Engineer: The target is protein GrpE from Pasteurella skyensis: MTNKTESNQPEQEIEIPTELQEEAGQQEELQQESPQKEETIETQGEQTSDNDELAIAQARIAELETYIAEADNREKDILLRAKAENENTRRRAEQDVEKAHKFALEKFSKELLNVVDNLERALETLEGVDETIKPLIEGVELTHKELTAVLSRHGIQVFGEIGEAFNPEMHQAISQKDAEGIESNHISVVLQKGYKLNDRVIRDAMVMVAP

The starting minibinder is: SDEEDDFLSDEDLEFVLEVFFVLIKNAYRQAKIFGMKKKALIKAIEQIMVLFKKVTGGEKAFKKLKKMVYDKIEDSDDADELVELLDEAMEELQ

This is the structural model for those sequences.
């Protein structure tokens, strides 16, 4: 319990290696540790003991240097692994944000094509209607024109028009319908226009083909 | 650079900005033709801007959208009014 005093060296907690020799205890024992110095024959033993003590001290220094080098290497490994893990975590988080934005952009683009379809359907429905709603028709027409221009400027092209040769990579044939002036296996009716971004099809055209 | 953190290319952002500009301009034009109340127009613009914020990440793109309004709307009173409506809609989303 009482560390009394002797300890003295500022030993607070505990287990200190004997290498804090200024302070701590361990084993000992040995009637030797202290008694060796007190036995006067230590002049000779001190001579022999000096050579032996130097050799023991040098071996202990080498052992401690190896231990410190190994501990430094372990510490460097831990720091490198922690840094790599932090970097991977940050990179994954950045990728997740990028994926979320790209997914939202793709979804937005597909929904925008539905808006274009609805504007076209509205214009077809409003053909020949009362002149009192002409400003509404003109507003819808202008909106459709401006959206189509934006699509075209950004590489989104419409396809699937009457007279085109049927292509199963771009068109979905719902049924067959004969049409004057249309060759066999060519588009005779367009039910829904297709769109491609550069060479990539975003949406197939839904069509009828001539038999 | 800081633009890489937005995850949209300049081309993709320009596409999105032009689409939203067309939608907002048309909503404003129709509201003036049919005499829509300002509060109702702000709510309609808010619905559009919810999607805008989700697609673009928000603040930098919004400044560019307002600049596009000033650049492309010839009537400066209309441009000022539309930007004021856009600011009010975005403030209510925060």
């Amino acid at each position: 319990m009482t560390n009394k005093t002797e300890s003295n060296q500022p030993e607070q907690e505990i287990e200190i290696p004997t290498e804090l020799q200024e302070e701590a205890g361990q084993q000992e024992e040995l009637q030797q540790e202290s008694p060796q110095k007190e036995e006067t024959i230590e002049t000779q033993g001190e001579q022999t003991s000096d050579n032996d003590e130097l050799a023991i001290a040098q071996a202990r220094i080498a052992e401690l240097e190896t231990y410190i080098a190994e501990a430094d290497n372990r510490e460097k490994d831990i720091l490198l692994r922690a840094k790599a893990e932090n970097e991977n975590t940050r990179r994954r988080a950045e990728q997740d944000v990028e994926k979320a934005h790209k997914f939202a952009l793709e979804k937005f683009s597909k929904e925008l094509l539905n808006v274009v379809d609805n504007l076209e359907r509205a214009l077809e429905t409003l053909e020949g209607v009362d002149e009192t709603i002409k400003p509404l028709i003109e507003g819808v027409e202008l909106t459709h024109k401006e959206l189509t221009a934006v699509l075209s400027r950004h590489g989104i092209q419409v396809f699937g028009e009457i007279g085109e040769a049927f292509n199963p990579e771009m068109h979905q044939a719902i049924s067959q319908k004969d049409a004057e002036g249309i060759e066999s296996n060519h588009i005779s009716v367009v039910l829904q226009k297709g769109y491609k971004l550069n060479d990539r099809v975003i949406r197939d055209a839904m069509v009828m083909v001539a038999p | 650079s800081d633009e890489e953190d937005d995850f949209l290319s300049d081309e993709d952002l320009e596409f999105v900005l032009e689409v939203f500009f067309v939608l907002i301009k048309n909503a404003y034009r129709q509201a003036k033709i049919f005499g829509m109340k300002k509060k109702a127009l702000i709510k309609a613009i808010e619905q559009i801007m919810v999607l805008f914020k989700k697609v673009t990440g928000g603040e930098k793109a919004f400044k560019k959208l307002k600049k596009m309004v000033y650049d492309k709307i010839e009537d400066s009173d209309d441009a000022d009014e539309l930007v004021e409506l856009l600011d009010e809609a975005m403030e209510e989303l925060q």

All structures and binding effects here are computed, not measured.

In the model, does the binder substitution Gln30 to Met tighten or loosen the complex?

Analyst: It tightens the modelled complex and becomes the baseline. Gln30, in the binder's first helix, only grazes the target, whereas Met rests against the target's Leu136 and Gly139. A flexible, nonpolar side chain probably suits this patch better than an amide.

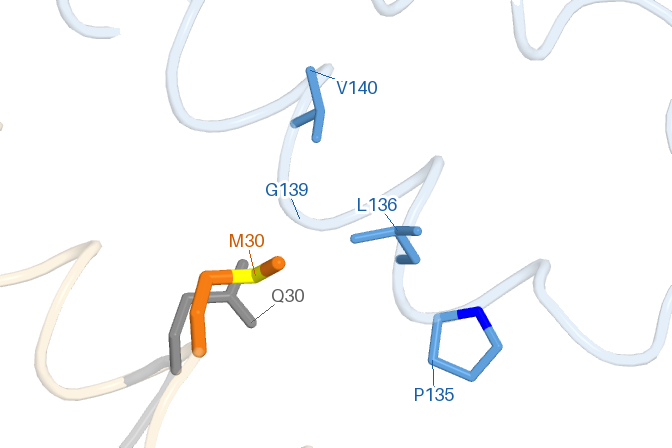
Gln30 to Met beside target Pro135, Leu136, Gly139 and Val140, with the old side chain gray, the new one orange and the target's residues blue. The close-ups each come from a single predicted structure, whose polar contacts are dashed; the text counts only contacts that most of the models share.

Engineer: Sort binder Phe20 to Asn into a bin: stronger, weaker or no change.

Analyst: Much weaker, by prediction, so the baseline stays. Phe20, also in the first helix, lies against the target's Phe108. Asn yields no reliable pose, leaving the cause uncertain.

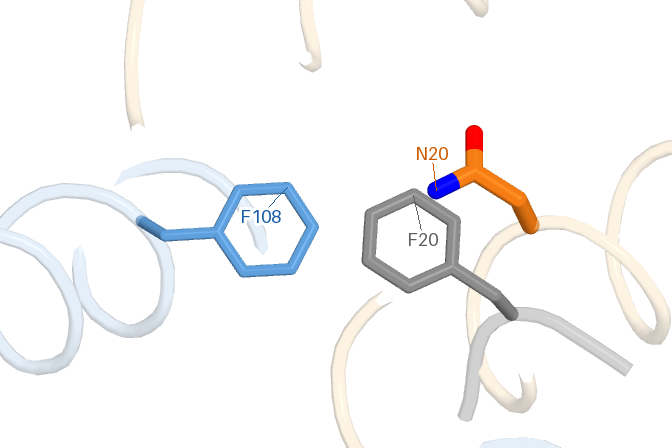
Phe20 to Asn beside target Phe108.

Engineer: How does binder Asp5 to His compare with the baseline in affinity?

Analyst: The predictions match closely, and Asp stays. Neither residue at this loop position keeps a contact with the target, which may explain the indifference.

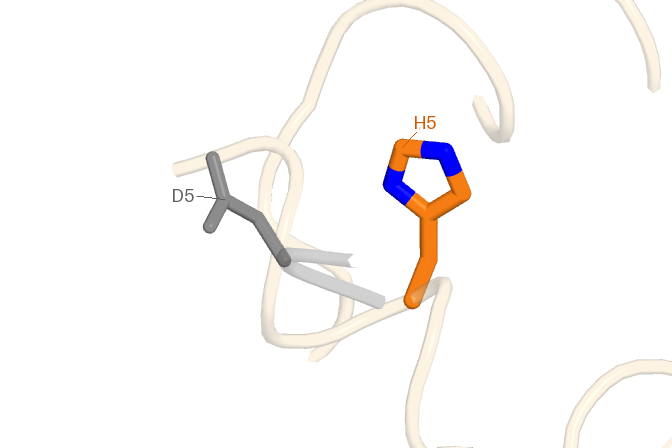
Asp5 to His, with the old binder laid onto the new pose and no target residue close enough to draw.

Engineer: Will Val22 to Gln let the binder engage more strongly?

Analyst: No, far less strongly in the model, and it is dropped. Val22, in the first helix, nestles against the target's Glu146 and Leu147. Gln has no dependable pose, but a longer, polar side chain plausibly fits badly beside that leucine.

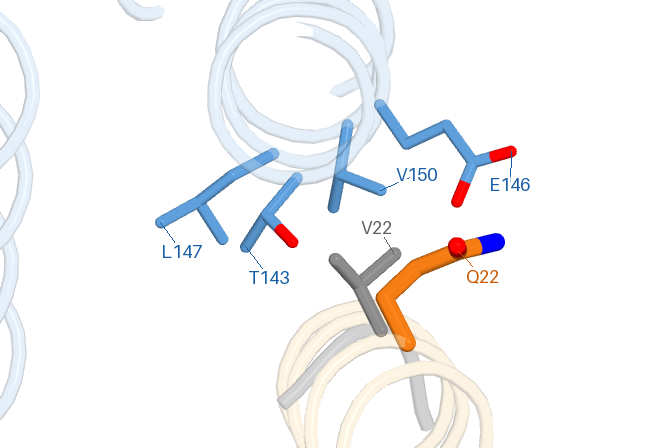
Val22 to Gln beside target Thr143, Glu146, Leu147 and Val150.

Engineer: What happens when the binder carries Glu11 to Leu, Phe20 to Ala, Asn26 to Asp and Ile33 to Val together?

Analyst: Predicted binding stays level, so none is kept. All lie in the first helix, with positions 11 and 33 only brushing the target before and after. Ala20 gives up the contact with target Phe108. Asp26 retains the hydrogen bond to target Thr143, but trades the one to Glu146 for a like-charge pairing. Gains and losses could be cancelling.

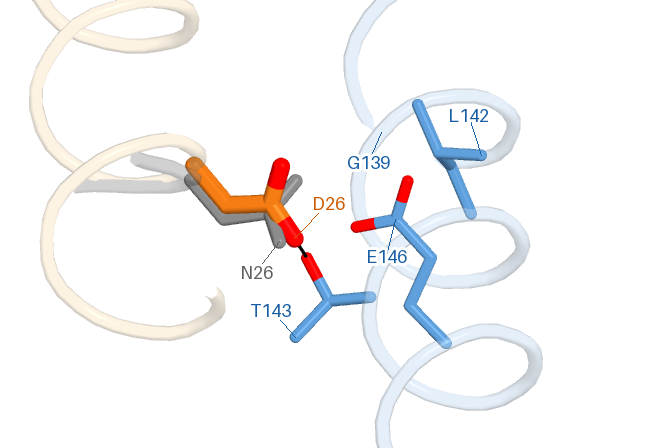
Asn26 to Asp beside target Gly139, Leu142, Thr143 and Glu146.

Engineer: Does binder Phe20 to Tyr tighten or loosen the complex?

Analyst: It greatly loosens the modelled complex and is discarded. Tyr adds only a hydroxyl to the ring that meets target Phe108, yet no trustworthy pose emerges. An aromatic ring alone is apparently not enough.

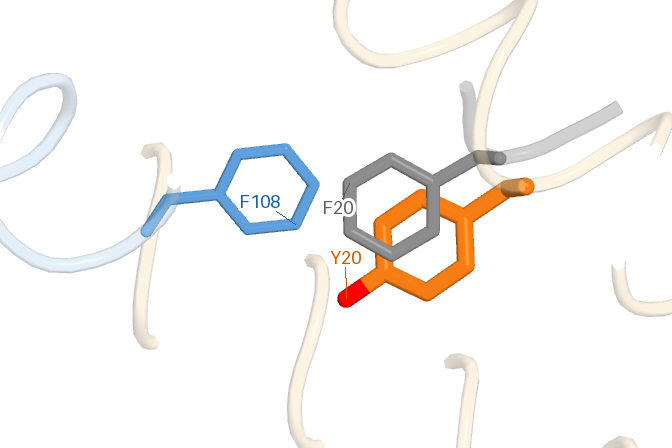
Phe20 to Tyr beside target Phe108.

Engineer: Which bin takes binder Glu14 to Leu: stronger, weaker or no change?

Analyst: No predicted change, so Glu stays. Both side chains lean on the target's His154 from the first helix, suggesting that this contact needs no charge.

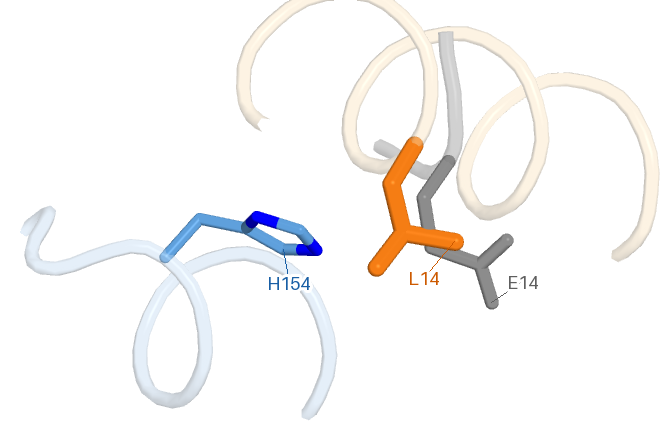
Glu14 to Leu beside target His154.

Engineer: How does binder Phe15 to Ile compare with the baseline?

Analyst: Its predicted affinity falls far short, and Phe stays. From the first helix, the ring sits among the target's Val150, Leu151, His154 and Ile156. Ile cannot be placed with confidence. Though hydrophobic, it is smaller and branched, and probably cannot fill the same space.

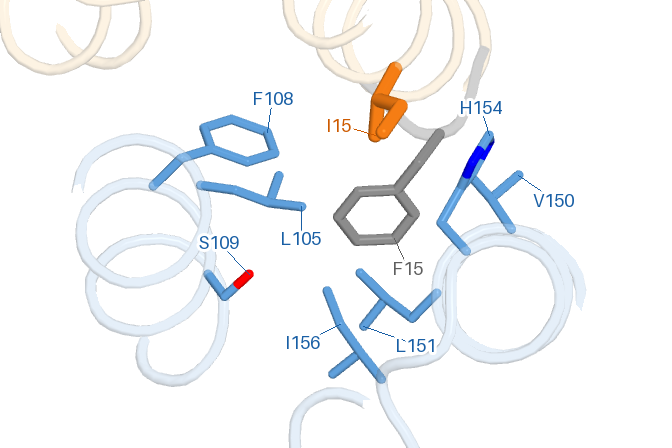
Phe15 to Ile beside target Leu105, Phe108, Ser109, Val150, Leu151, His154 and Ile156.

Engineer: Will Phe20 to Thr let the binder engage more strongly?

Analyst: Yes, more strongly by prediction, making this the baseline. Thr hardly reaches the target's Phe108, but Val55 in the binder's second helix gains contact with target Ala104 and Leu105, while binder Glu18 loses its packing on target His154. Removing the ring may let the second helix settle closer. Still, the contacts do not explain why Thr helps when Asn fares so poorly.

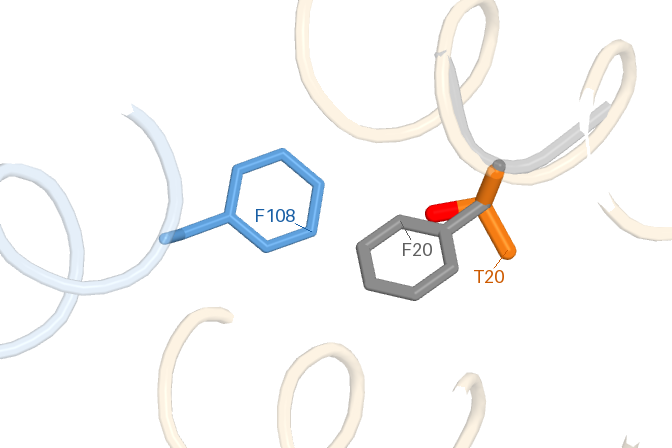
Phe20 to Thr beside target Phe108.

Engineer: What happens when the binder carries Phe7 to Gly, Glu14 to Gln, Val55 to Ala and Gly57 to Thr?

Analyst: Predicted binding improves, and all four join the baseline. In the opening loop, Gly7 gives up Phe's packing on target Val97 and His101. Gln14 still meets target His154. Ala55 keeps target Phe108 but releases Ala104 and Leu105, and loop position 57 has no lasting contact either way.

Meanwhile, binder Lys54 gains packing on target Glu111 and is no longer near the like-charged Lys107. That friendlier charge environment may help, but no single substitution can take the credit.

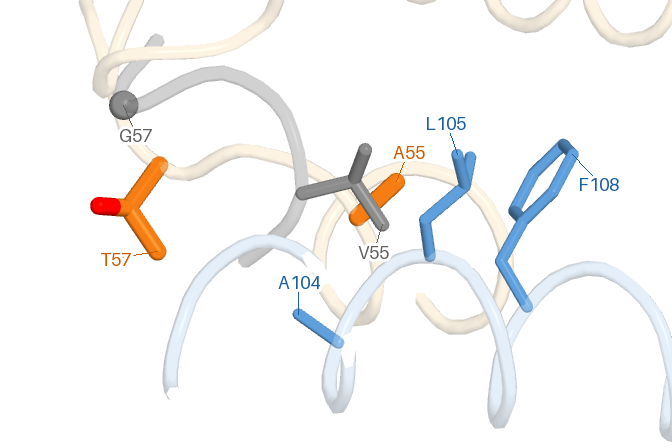
Val55 to Ala and Gly57 to Thr, with target Ala104, Leu105 and Phe108.

Engineer: Does binder Leu8 to Met tighten or loosen the complex?

Analyst: Neither; the modelled binding is essentially unchanged, and Leu stays. Both loop residues merely skim the target's His101, so little seems to be at stake.

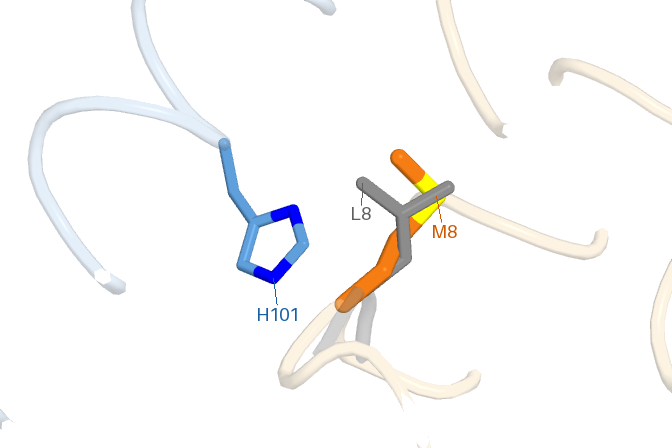
Leu8 to Met beside target His101.

Engineer: Sort this binder combination as stronger, weaker or unchanged: Glu11 to Met, Asp12 to Ser, Gln14 to Ala and Glu18 to Leu.

Analyst: Much weaker in the prediction, so the baseline holds. Met11 and Ser12 roughly preserve the old contacts, but Ala14 scarcely reaches target His154. Leu18 still meets target Val150, yet forfeits Glu's salt bridge to Arg153 and hydrogen bond to His154. Binder Val22 also loses target Leu147. The missing polar bonds are a plausible cause, though this step cannot isolate them.

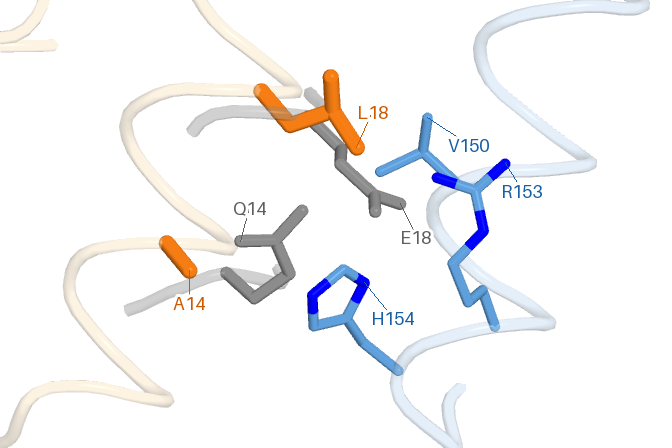
Glu18 to Leu and Gln14 to Ala beside target Val150, Arg153 and His154.

Engineer: How does binder Phe15 to Ser compare with the baseline?

Analyst: It falls far short in computed affinity and is set aside. In this baseline, the ring also touches the target's Phe108 and Leu112. Ser gives no credible pose. Together with Ile, it suggests that this hydrophobic pocket needs a large, flat side chain.

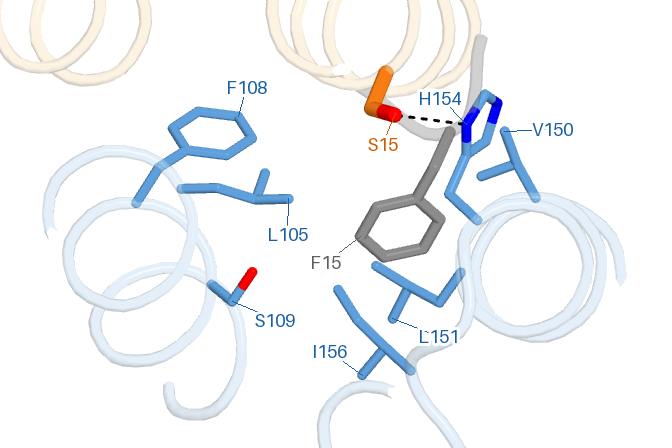
Phe15 to Ser beside target Leu105, Phe108, Ser109, Val150, Leu151, His154 and Ile156.

Engineer: Will Phe34 to Met let the binder engage more strongly?

Analyst: No, about as strongly in the model, so Phe remains. Met, late in the first helix, has only a glancing contact with target Leu136, where Phe sits firmly. Binder Asn26 also loses its hydrogen bond to target Thr143. Neither contact appears essential.

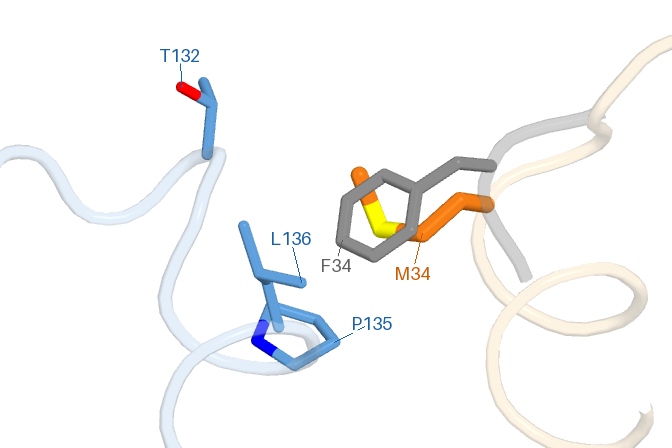
Phe34 to Met beside target Thr132, Pro135 and Leu136.

Engineer: What happens when the binder carries Asp6 to Thr?

Analyst: Predicted binding stays level, and Asp is retained. A backbone hydrogen bond linking this loop position to target His101 disappears, so it probably contributes little.

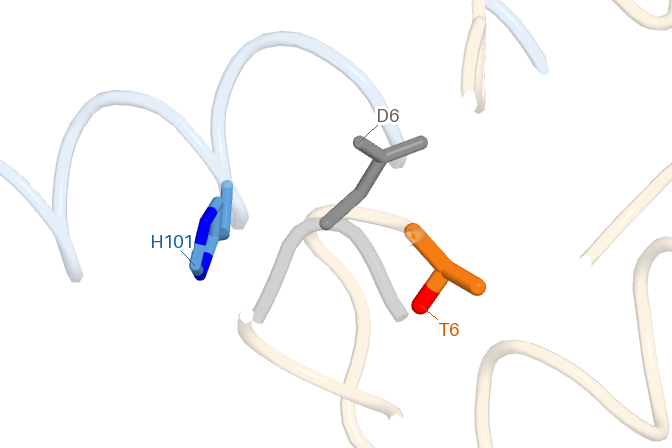
Asp6 to Thr beside target His101.

Engineer: Does binder Lys54 to Gln tighten or loosen the complex?

Analyst: Neither, according to the model, and Lys stays. Gln gives up the second helix's salt bridge to target Glu111 and rests against Lys107 instead. The new contact may compensate, or the bridge may be worth little, as is common on protein surfaces.

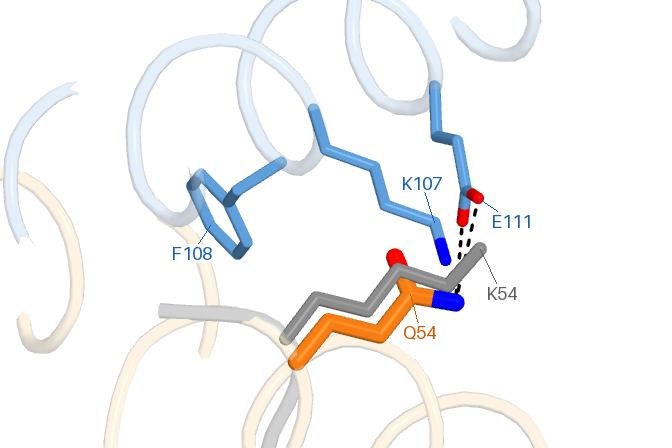
Lys54 to Gln beside target Lys107, Phe108 and Glu111.

Engineer: Which bin takes binder Asp6 to Arg, Gly7 to Thr, Asn26 to Tyr and Arg29 to Trp together?

Analyst: Much weaker, as computed, and none is adopted. Both loop positions lose touch with target His101. Tyr26 lies against target Leu142, Thr143 and Glu146, keeping the hydrogen bond to Glu146 but losing the one to Thr143. Trp29 meets target Gly139, whereas Arg meets Leu142. Two bulky rings may crowd this stretch of helix, but the blame cannot be apportioned.

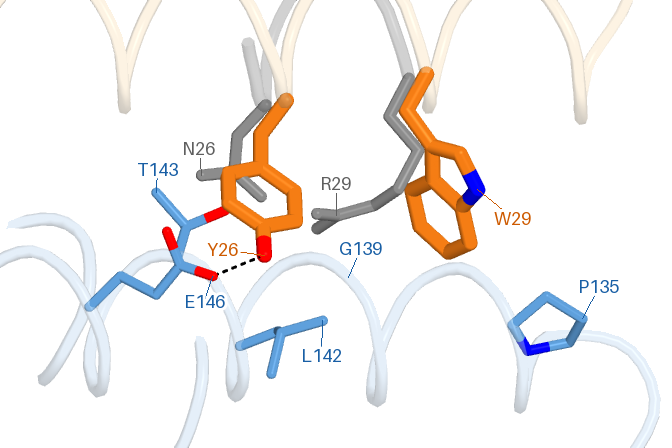
Asn26 to Tyr and Arg29 to Trp beside target Pro135, Gly139, Leu142, Thr143 and Glu146.

Engineer: How does binder Gly7 to Leu compare with the baseline?

Analyst: The predicted affinities match closely, so Gly stays. Leu adds packing and a backbone hydrogen bond with target His101, which Gly only grazes. Again, contacts from this loop seem to matter little.

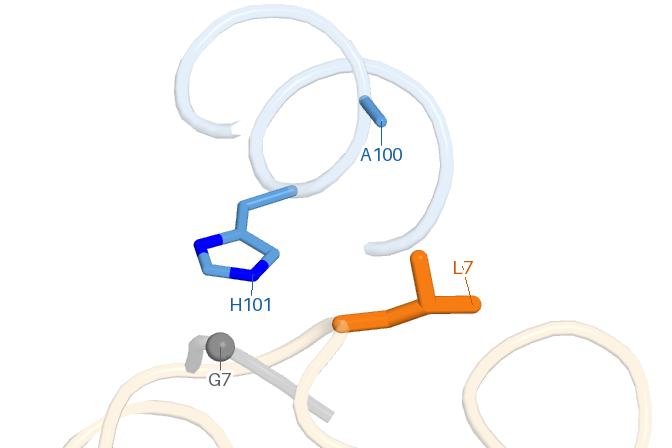
Gly7 to Leu beside target Ala100 and His101.

Engineer: Which design is best overall?

Analyst: The one carrying Phe7 to Gly, Glu14 to Gln, Phe20 to Thr, Gln30 to Met, Val55 to Ala and Gly57 to Thr. It is predicted to bind far better than the start, with a confidently modelled interface.

Its sequence is: SDEEDDGLSDEDLQFVLEVTFVLIKNAYRMAKIFGMKKKALIKAIEQIMVLFKKATTGEKAFKKLKKMVYDKIEDSDDADELVELLDEAMEELQ

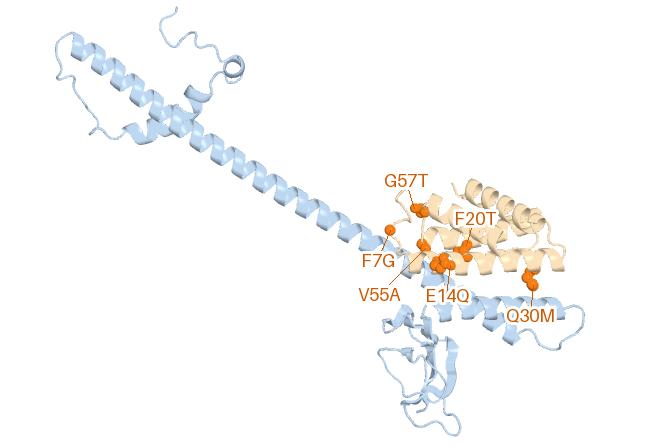
The final complex, with the target pale blue, the binder pale orange and side chains that differ from the start as orange spheres.

Engineer: What does this target want from a binder?

Analyst: The predictions favor a first helix with well-fitted nonpolar side chains: Phe15 in the pocket around target Val150, Leu151 and Ile156, compact Val22 against Leu147, and Met30 against Leu136 and Gly139. Near target Phe108, they favor Thr at binder position 20, with Leu51 and Ala55 packing from the second helix.

On evidence from combined substitutions only, they also favor keeping binder Glu18 paired with target Arg153 and His154, and avoiding bulky rings at binder positions 26 and 29 together. The binder's opening loop and positions 14, 34 and 54 look more tolerant. The clearest things to avoid are shrinking Phe15, putting Gln at 22, and putting Asn or Tyr at 20.